# Building a nanobody against Spx, swap by swap

The target is the regulatory protein Spx from Lentilactobacillus, possibly a single domain of it; Spx proteins are transcription regulators that act through RNA polymerase. The binder is a nanobody of 118 residues.

Target sequence: MKVNLLSTPSCTSCRKAKQWLIDHNVEFVERNIFANPLSEQELKQIFMLSEGGTDDVISTRSFVFDQCKDKMSSMTISQVISLLAIHPELIRRPILMDSKRIEFGFNEDEIRCFLPRVTRKCELEQMVREAL

Starting nanobody: QVQLQESGGGLVQAGGSLRLSCAASGTSRRFFVMGWYRQAPGKERELVAGILRDGDATYADSVKSRFTISRDNAKNTVYLQMNSLKPEDTAVYYCAAALGRGRGGAYWGQGTQVTVSS

Backbone model:
């Protein structure tokens, strides 16, 4: 199952995520979400996979966020989705996802979930012992 | 300040079951890894089970198939279901959690006693 890399131009974390996928021989399809915006249906899927909802999906670093942040606290999820469909700069990047899982931003520990199961199992006990 | 609090320990007969819980407080961040260590009298502390945020889990050979680790990321809580308990499982069980891979970044609970009588 191929990984979808949702990215934008001039995104350093997106470039790092792409290189990581290449370096680990993970099959992926890249999508520039400014050039090919996410539909409301696609955004609904992203929210369904997200554990943190708006806290995961929304970038607080854009000028558009500064303009609408006071109002966003009172918005429904449907209203947020409509806003993100119009303003893709509000979407946190990169997003790595497949049919089962999603990760926001570039964090090597978090995105390892897209590695093959064999690789994950080989590293698991050592990772746990090193962290704990 | 981050604190880990274990619960669910106690005295149980061999063949019985216990469920340990460990709740984290003092942070809204999800831990990268949570797990359980145990230390029996006169022995070195040993890893019992660990679980990553994505649910991947590892177990010590001595507890495989009998113990199950799980976590609730929304509650920052990790669980250890202990079935088919043996006297050899008698130990103080410690919860541990870390935000990332770095050594020395782990938080530890105070421990909960599990005693399995024959």
């Amino acid at each position: 199952m191929k990984v979808n890399l949702l990215s934008t131009p001039s995104c350093t974390s997106c470039r790092k995520a792409k290189q990581w996928l290449i370096d680990h021989n993970v099959e992926f399809v890249e999508r520039n979400i400014f050039a090919n915006p996410l539909s409301e249906q696609e955004l609904k899927q992203i929210f369904m996979l997200s554990e943190g909802g708006t806290d995961d999906v929304i970038s607080t670093r854009s000028f558009v966020f500064d303009q609408c942040k006071d109002k966003m606290s009172s918005m429904t999820i449907s209203q947020v989705i409509s806003l993100l469909a119009i303003h893709p700069e509000l979407i946190r990047r990169p997003i790595l996802m497949d049919s089962k899982r999603i990760e926001f931003g570039f964090n090597e520990d978090e995105i390892r979930c897209f590695l093959p199961r064999v690789t994950r199992k080989c590293e698991l006990e050592q990772m746990v012992r090193e962290a704990l | 300040q981050v604190q880990l609090q274990e619960s669910g320990g106690g005295l149980v007969q061999a063949g019985g079951s216990l469920r340990l819980s460990c709740a984290a407080s003092g942070t809204s961040r999800r831990f990268f890894v949570m797990g359980w260590y145990r230390q029996a009298p006169g022995k070195e502390r040993e890893l019992v089970a660990g679980i990553l945020r994505d649910g991947d889990a590892t177990y010590a050979d001595s507890v495989k198939s009998r113990f199950t680790i799980s976590r609730d990321n929304a509650k920052n809580t990790v669980y250890l279901q202990m079935n088919s308990l043996k006297p050899e499982d008698t130990a103080v069980y410690y919860c541990a959690a870390a935000l990332g891979r770095g050594r020395g970044g782990a938080y530890w609970g105070q421990g909960t006693q599990v005693t399995v009588s024959s």

Numbering runs sequentially along each chain, so the nanobody's numbers follow no antibody scheme.

The part of Spx discussed here is mostly helical, with a strand and some loops beside it. It mixes three kinds of surface. D109, E110, E125 and E130 are acidic, as are E51 and E103 nearby. R101, R112, R120 and R129 are basic. L124, M127, V128 and A131 offer greasy surface between the charges.

Nobody has measured binding here: the structures and the effects of every swap are computed by a structure prediction model. For the starting nanobody, the model does not settle on a docked position. Each candidate below is compared with the parent, meaning the best design so far.

## A57Y with R103S

This candidate carries two swaps. A57Y puts a large aromatic ring in CDR2, and R103S trades a long, positive side chain in CDR3 for a small polar one. With the parent's docking unsettled, neither old residue has a target contact that can be trusted.

According to the prediction, the A57Y and R103S variant binds the target no differently from the parent, which stays in place. Its docking is just as unsettled, so there are no contacts with which to interpret the result.

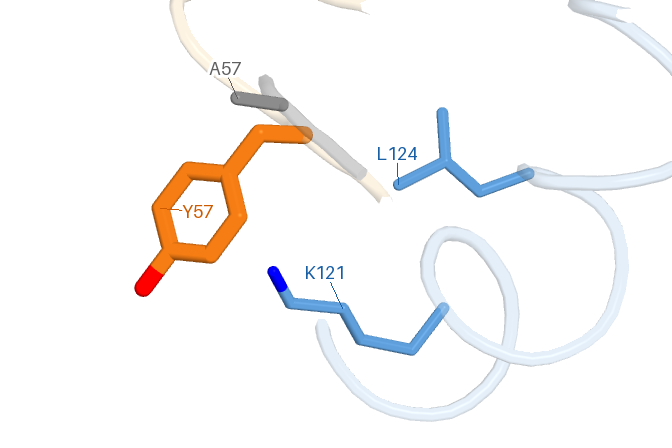
A57Y in close-up, with the old side chain in gray, the new one in orange and target residues K121 and L124 in blue. Dashes in these pictures mark polar contacts in a single prediction; the text goes by what most predictions agree on, which may be fewer bonds.

## G35L with R53E

G35L adds a greasy side chain at the end of CDR1, while R53E reverses a charge in CDR2. The parent is still the starting nanobody, so what G35 and R53 touch is unknown.

If the G35L and R53E pair is tested, it should come out behind the parent, which is kept. The variant has no settled docking either, and the two swaps arrive together, so the predicted loss cannot be assigned to one of them.

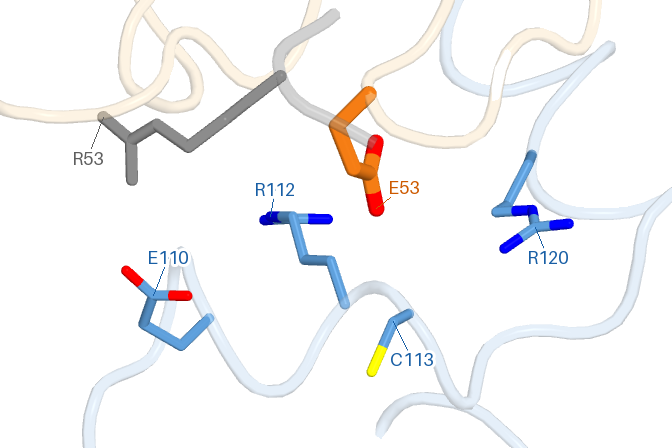
R53E in close-up, with target residues E110, R112, C113 and R120.

## D54S

Position 54 sits in CDR2, next to R53. Here a negatively charged aspartate gives way to a small, neutral serine. Again, the old residue has no dependable contact to describe.

Predicted binding by the D54S variant far surpasses that of the parent, and D54S is carried forward. The model now settles on a docked position, yet S54 itself only grazes the target's C113. That light touch does not account for so large an effect; losing the negative charge may be what helps.

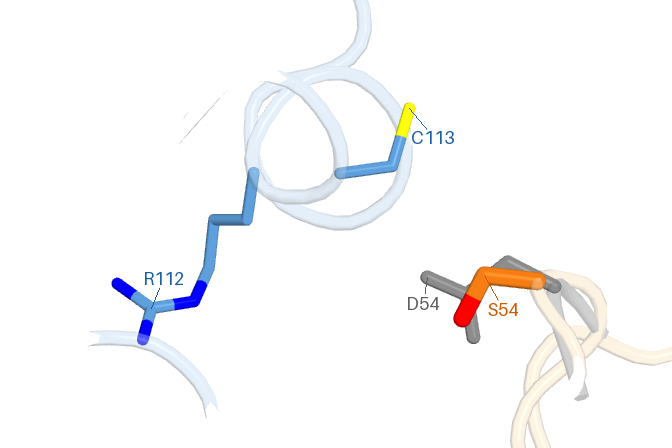
D54S in close-up, with target residues R112 and C113.

## T58V with G100R

In the new parent, T58 in CDR2 rests against the target's L124, E125 and V128. G100, in CDR3, comes just within reach of the target's D109 and A131. T58V replaces a hydroxyl with a methyl at nearly the same size, and G100R puts a long, charged side chain where there was none.

Predicted affinity after T58V and G100R stands far below that of the parent, which is retained. The settled docking disappears. The much greater change in size is at position 100, but this candidate alone cannot say which swap does the damage.

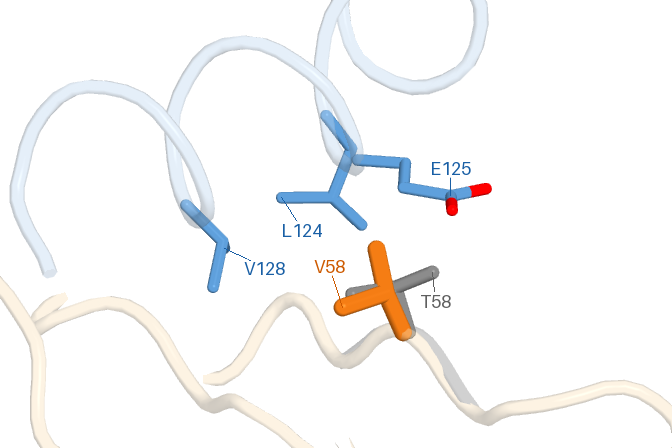
T58V laid onto the earlier design's pose, with target residues L124, E125 and V128.

## R53S

R53, in CDR2, forms salt bridges with three acidic target residues, E51, E103 and E110, and also lies against E110. R53S substitutes a short, uncharged side chain.

What R53S does to binding, by the model's estimate, is weaken it greatly, so the parent keeps R53. The docking is no longer settled. The likely reason is charge: serine cannot form salt bridges with that acidic cluster.

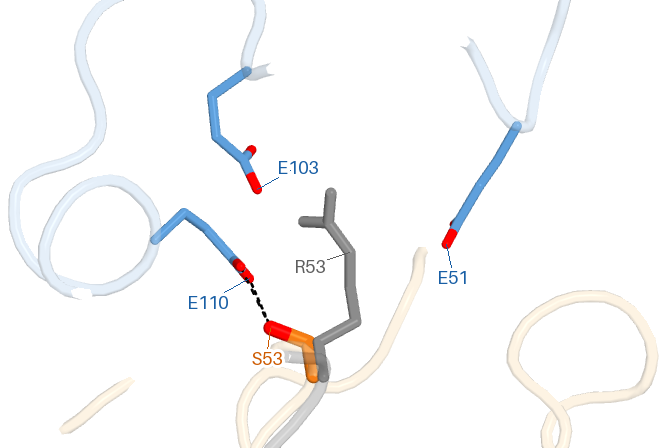
R53S in close-up, with target residues E51, E103 and E110.

## T58Y with R103S

T58 still rests against L124, E125 and V128 of the target, and R103 in CDR3 lightly meets the target's N107. T58Y enlarges the side chain and adds an aromatic ring; R103S shortens the other and removes its charge.

According to the prediction, the T58Y and R103S variant binds the target better than the parent, and both swaps are carried forward. Y58 lies against L124 and E125 and gains a hydrogen bond to E125, while S103 has no lasting target contact. The tyrosine's contacts suggest a reason, but the swaps were not separated, so the credit remains shared.

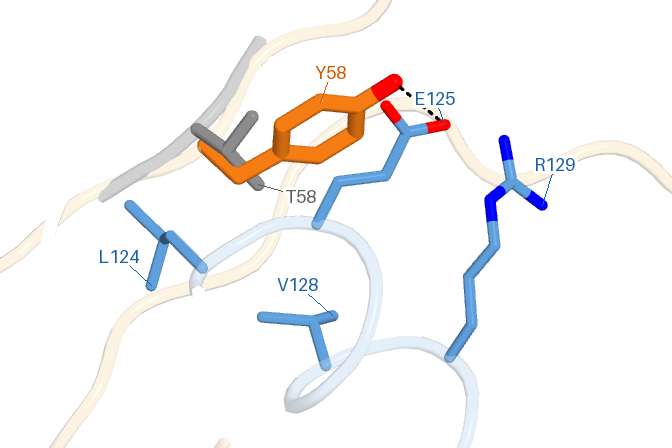
T58Y in close-up, with target residues L124, E125, V128 and R129.

## S54F

The parent's S54 does little more than graze the target's C113. S54F replaces this small polar residue with a large aromatic one.

If S54F is tested, it should come out well ahead of the parent, and it becomes part of the new one. F54 covers the target's R101 and C113. Elsewhere, the binder's F32 now lies against A131, and R53 against E110. A broad, greasy ring probably suits this spot because it can cover both the cysteine and the arginine side chain.

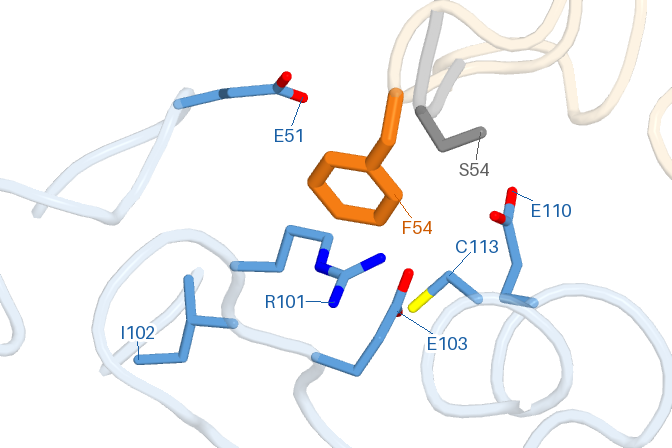
S54F in close-up, with target residues E51, R101, I102, E103, E110 and C113.

## L52A

L52, in CDR2, nestles against the target's L124, one greasy side chain on another. L52A trims it to a single methyl.

Predicted binding by the L52A variant trails that of the parent, so L52 stays. A52 reaches only the edge of M127, and the binder's R101 in CDR3 loses its packing against the target's E130 and A131. The smaller side chain probably leaves too little greasy surface to cover L124.

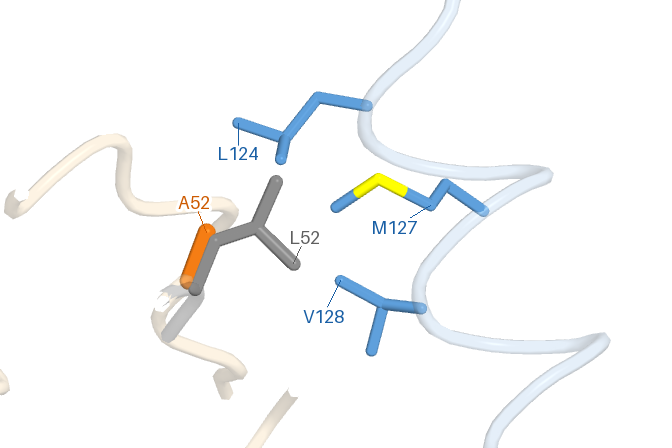
L52A in close-up, with target residues L124, M127 and V128.

## Y58D

In the parent, Y58 lies against L124 and E125 and hydrogen-bonds to E125. Y58D exchanges the ring for a short, negatively charged side chain.

Predicted affinity after Y58D stands below that of the parent, which is unchanged. D58 still meets L124 but sits near E125, which carries the same charge. The binder gains a few contacts: the side chain of Y37 hydrogen-bonds to the backbone of V128, D56 lies against R120, and R101 forms a salt bridge with E123. It loses those of F32 with A131, V33 with V128 and L47 with R129. Loss of the aromatic ring is a likely cause, perhaps aggravated by the like charges.

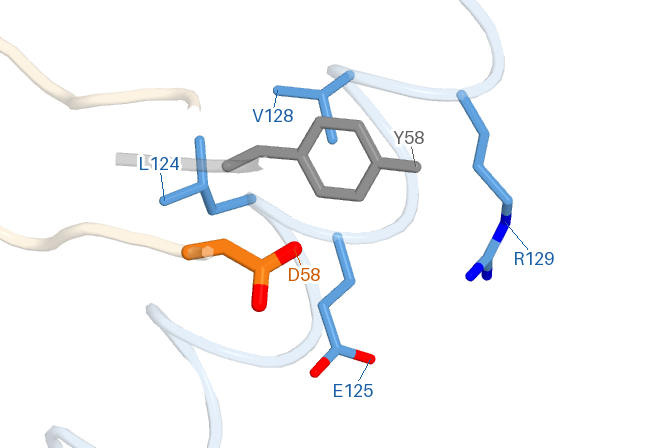
Y58D in close-up, with target residues L124, E125, V128 and R129.

## R53N

R53 holds its salt bridges to the target's E51, E103 and E110. R53N offers a shorter side chain that is polar but uncharged.

What R53N does to binding, as predicted, is weaken it, and the parent keeps its arginine. N53 retains packing and a hydrogen bond with E110, but no salt bridge. The binder's R30 also loses its packing on E51 and its salt bridge with the target's D56, and F32 comes away from A131. As with serine, the missing positive charge is the likely reason.

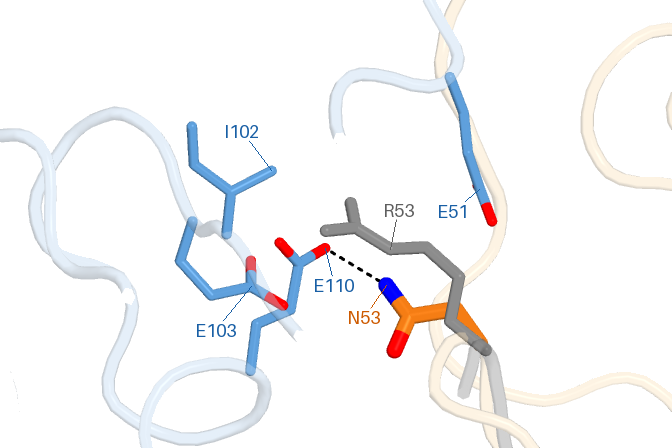
R53N in close-up, with target residues E51, I102, E103 and E110.

## G100Y

G100, in CDR3, makes slight contact with the target's D109 and A131. G100Y places a large aromatic side chain there.

According to the prediction, the G100Y variant binds the target far worse than the parent, so the glycine stays. Y100 only skims A131. Next to it, the binder's R101 loses its backbone hydrogen bond to D109 and its packing on E130, though it also moves away from the like-charged R112. The binder's D56 gains contact with R120. The likely problem is size: there seems to be little room for a side chain here.

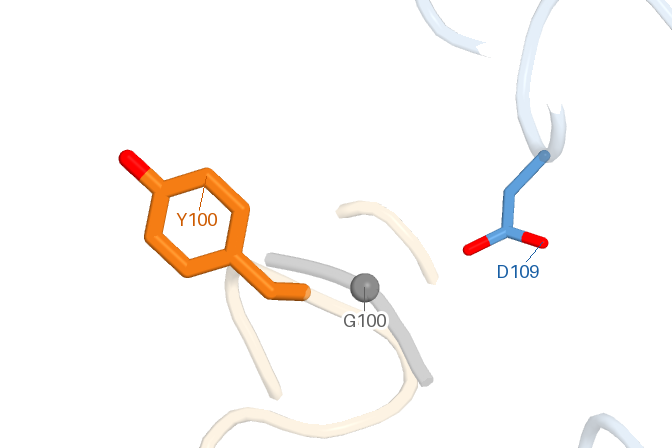
G100Y in close-up, with target residue D109.

## G50S

G50, at the start of CDR2, just meets the target's V128. G50S adds a small polar side chain.

If G50S is tested, it should come out behind the parent, which remains as it was. S50 makes fuller contact with V128, so the listed contacts do not explain the loss. A polar hydroxyl against a greasy valine may simply be a poor match.

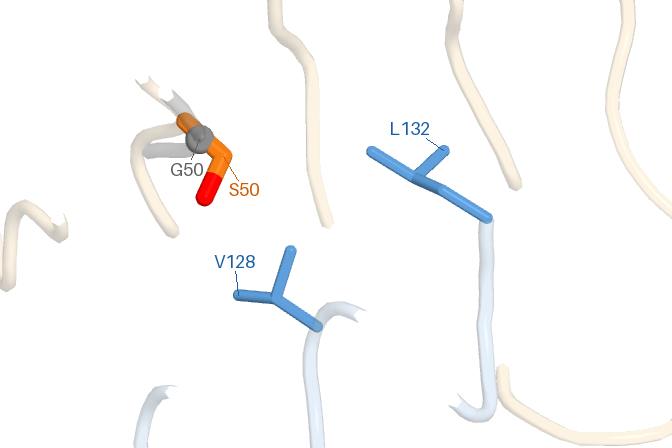
G50S in close-up, with target residues V128 and L132.

## G100A

G100 has the same slight contacts with D109 and A131 as before. G100A adds only a methyl group, the smallest step up from glycine.

Predicted binding by the G100A variant trails that of the parent by a wide margin, and G100 is kept. A100 touches A131 only lightly, and the binder's R101 loses its packing on that residue, while D56 gains contact with R120. Even a methyl may be too much at this position.

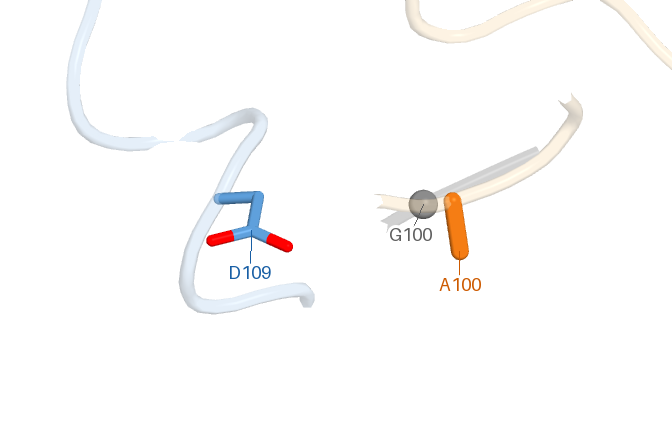
G100A in close-up, with target residue D109.

## Y58K

Y58 keeps its place against L124 and E125, with its hydrogen bond to E125. Y58K swaps the ring for a long, flexible, positively charged chain.

Predicted affinity after Y58K stands far below that of the parent, which keeps tyrosine. K58 still lies against L124 and E125 and even forms a salt bridge with E125; the one listed loss is L47's packing on R129. These contacts do not account for the size of the drop, though the missing aromatic ring is a plausible part of it.

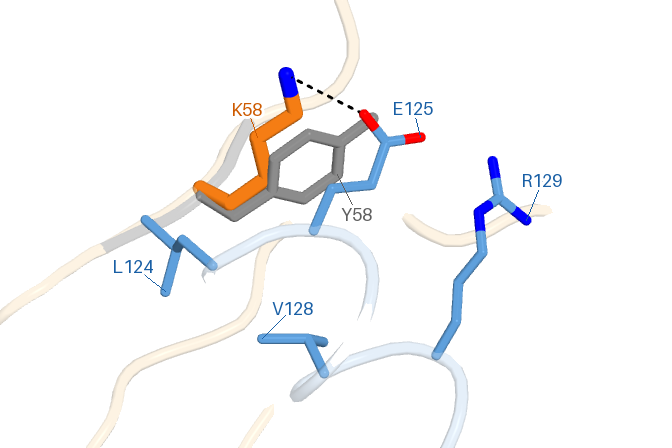
Y58K in close-up, with target residues L124, E125, V128 and R129.

## F54I

F54 covers the target's R101 and C113. F54I keeps the position greasy but replaces the flat ring with a smaller, branched side chain.

What F54I does to binding, in the model, is weaken it, so the parent retains phenylalanine. I54 lies against C113 and R120 but no longer against the target's R101, and the binder's F32 loses A131. The smaller side chain probably covers less of the surface.

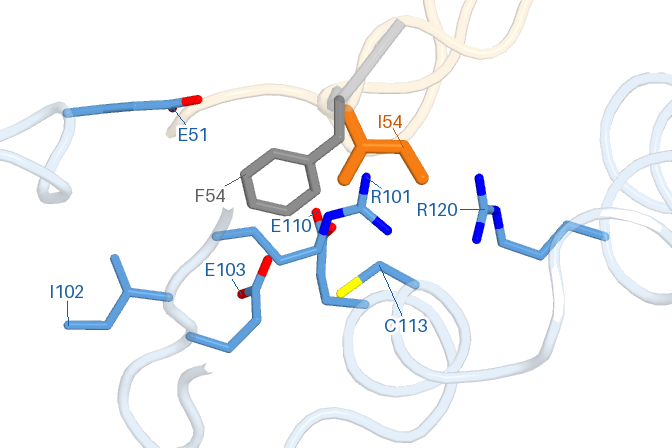
F54I in close-up, with target residues E51, R101, I102, E103, E110, C113 and R120.

## The best design

The best design is therefore the one that entered the F54I comparison. It differs from the starting nanobody by D54F, T58Y and R103S, and is predicted to bind far better.

Final nanobody: QVQLQESGGGLVQAGGSLRLSCAASGTSRRFFVMGWYRQAPGKERELVAGILRFGDAYYADSVKSRFTISRDNAKNTVYLQMNSLKPEDTAVYYCAAALGRGSGGAYWGQGTQVTVSS

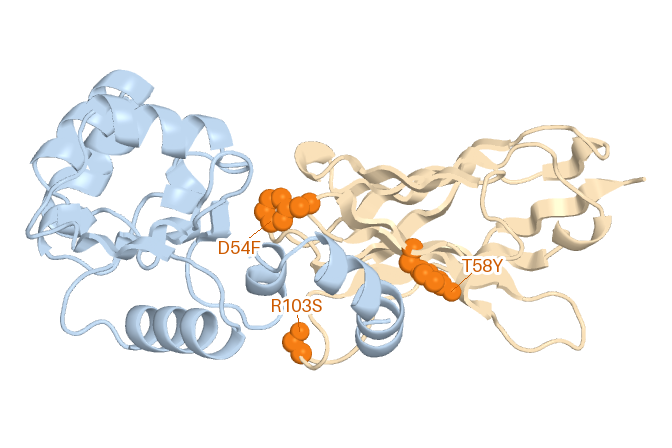
The whole final complex, with the target in pale blue, the binder in pale orange and the side chains that differ from the start as orange spheres.

## What this target wants from a binder

The predictions favor a CDR2 that matches each kind of surface on Spx. Position 53 needs a positive charge facing E51, E103 and E110: serine and asparagine both lose ground, and glutamate does too, though only alongside G35L. Position 54 favors a large aromatic over C113 and the target's R101. Serine improves on aspartate there, phenylalanine improves on serine, and isoleucine falls short of phenylalanine.

Position 58 favors tyrosine beside L124 and E125. Aspartate and lysine both do worse, so a charge of either sign is a poor substitute, even one that pairs with E125. Tyrosine's advantage over threonine is less certain, because it arrived with R103S. Position 52 wants a greasy side chain larger than alanine to cover L124.

Two positions are best left as glycine. At position 100, alanine and tyrosine are each predicted to be very costly, and arginine appears in another poor candidate, together with T58V. At position 50, serine also costs binding.

Other contacts in the final model were never tested by a swap. The binder's R101 reaches D109 and E130, R30 pairs with E51 and the target's D56, and F32, V33 and L47 cover greasy surface around V128 and A131. They are reasonable to preserve, but their individual worth is unknown.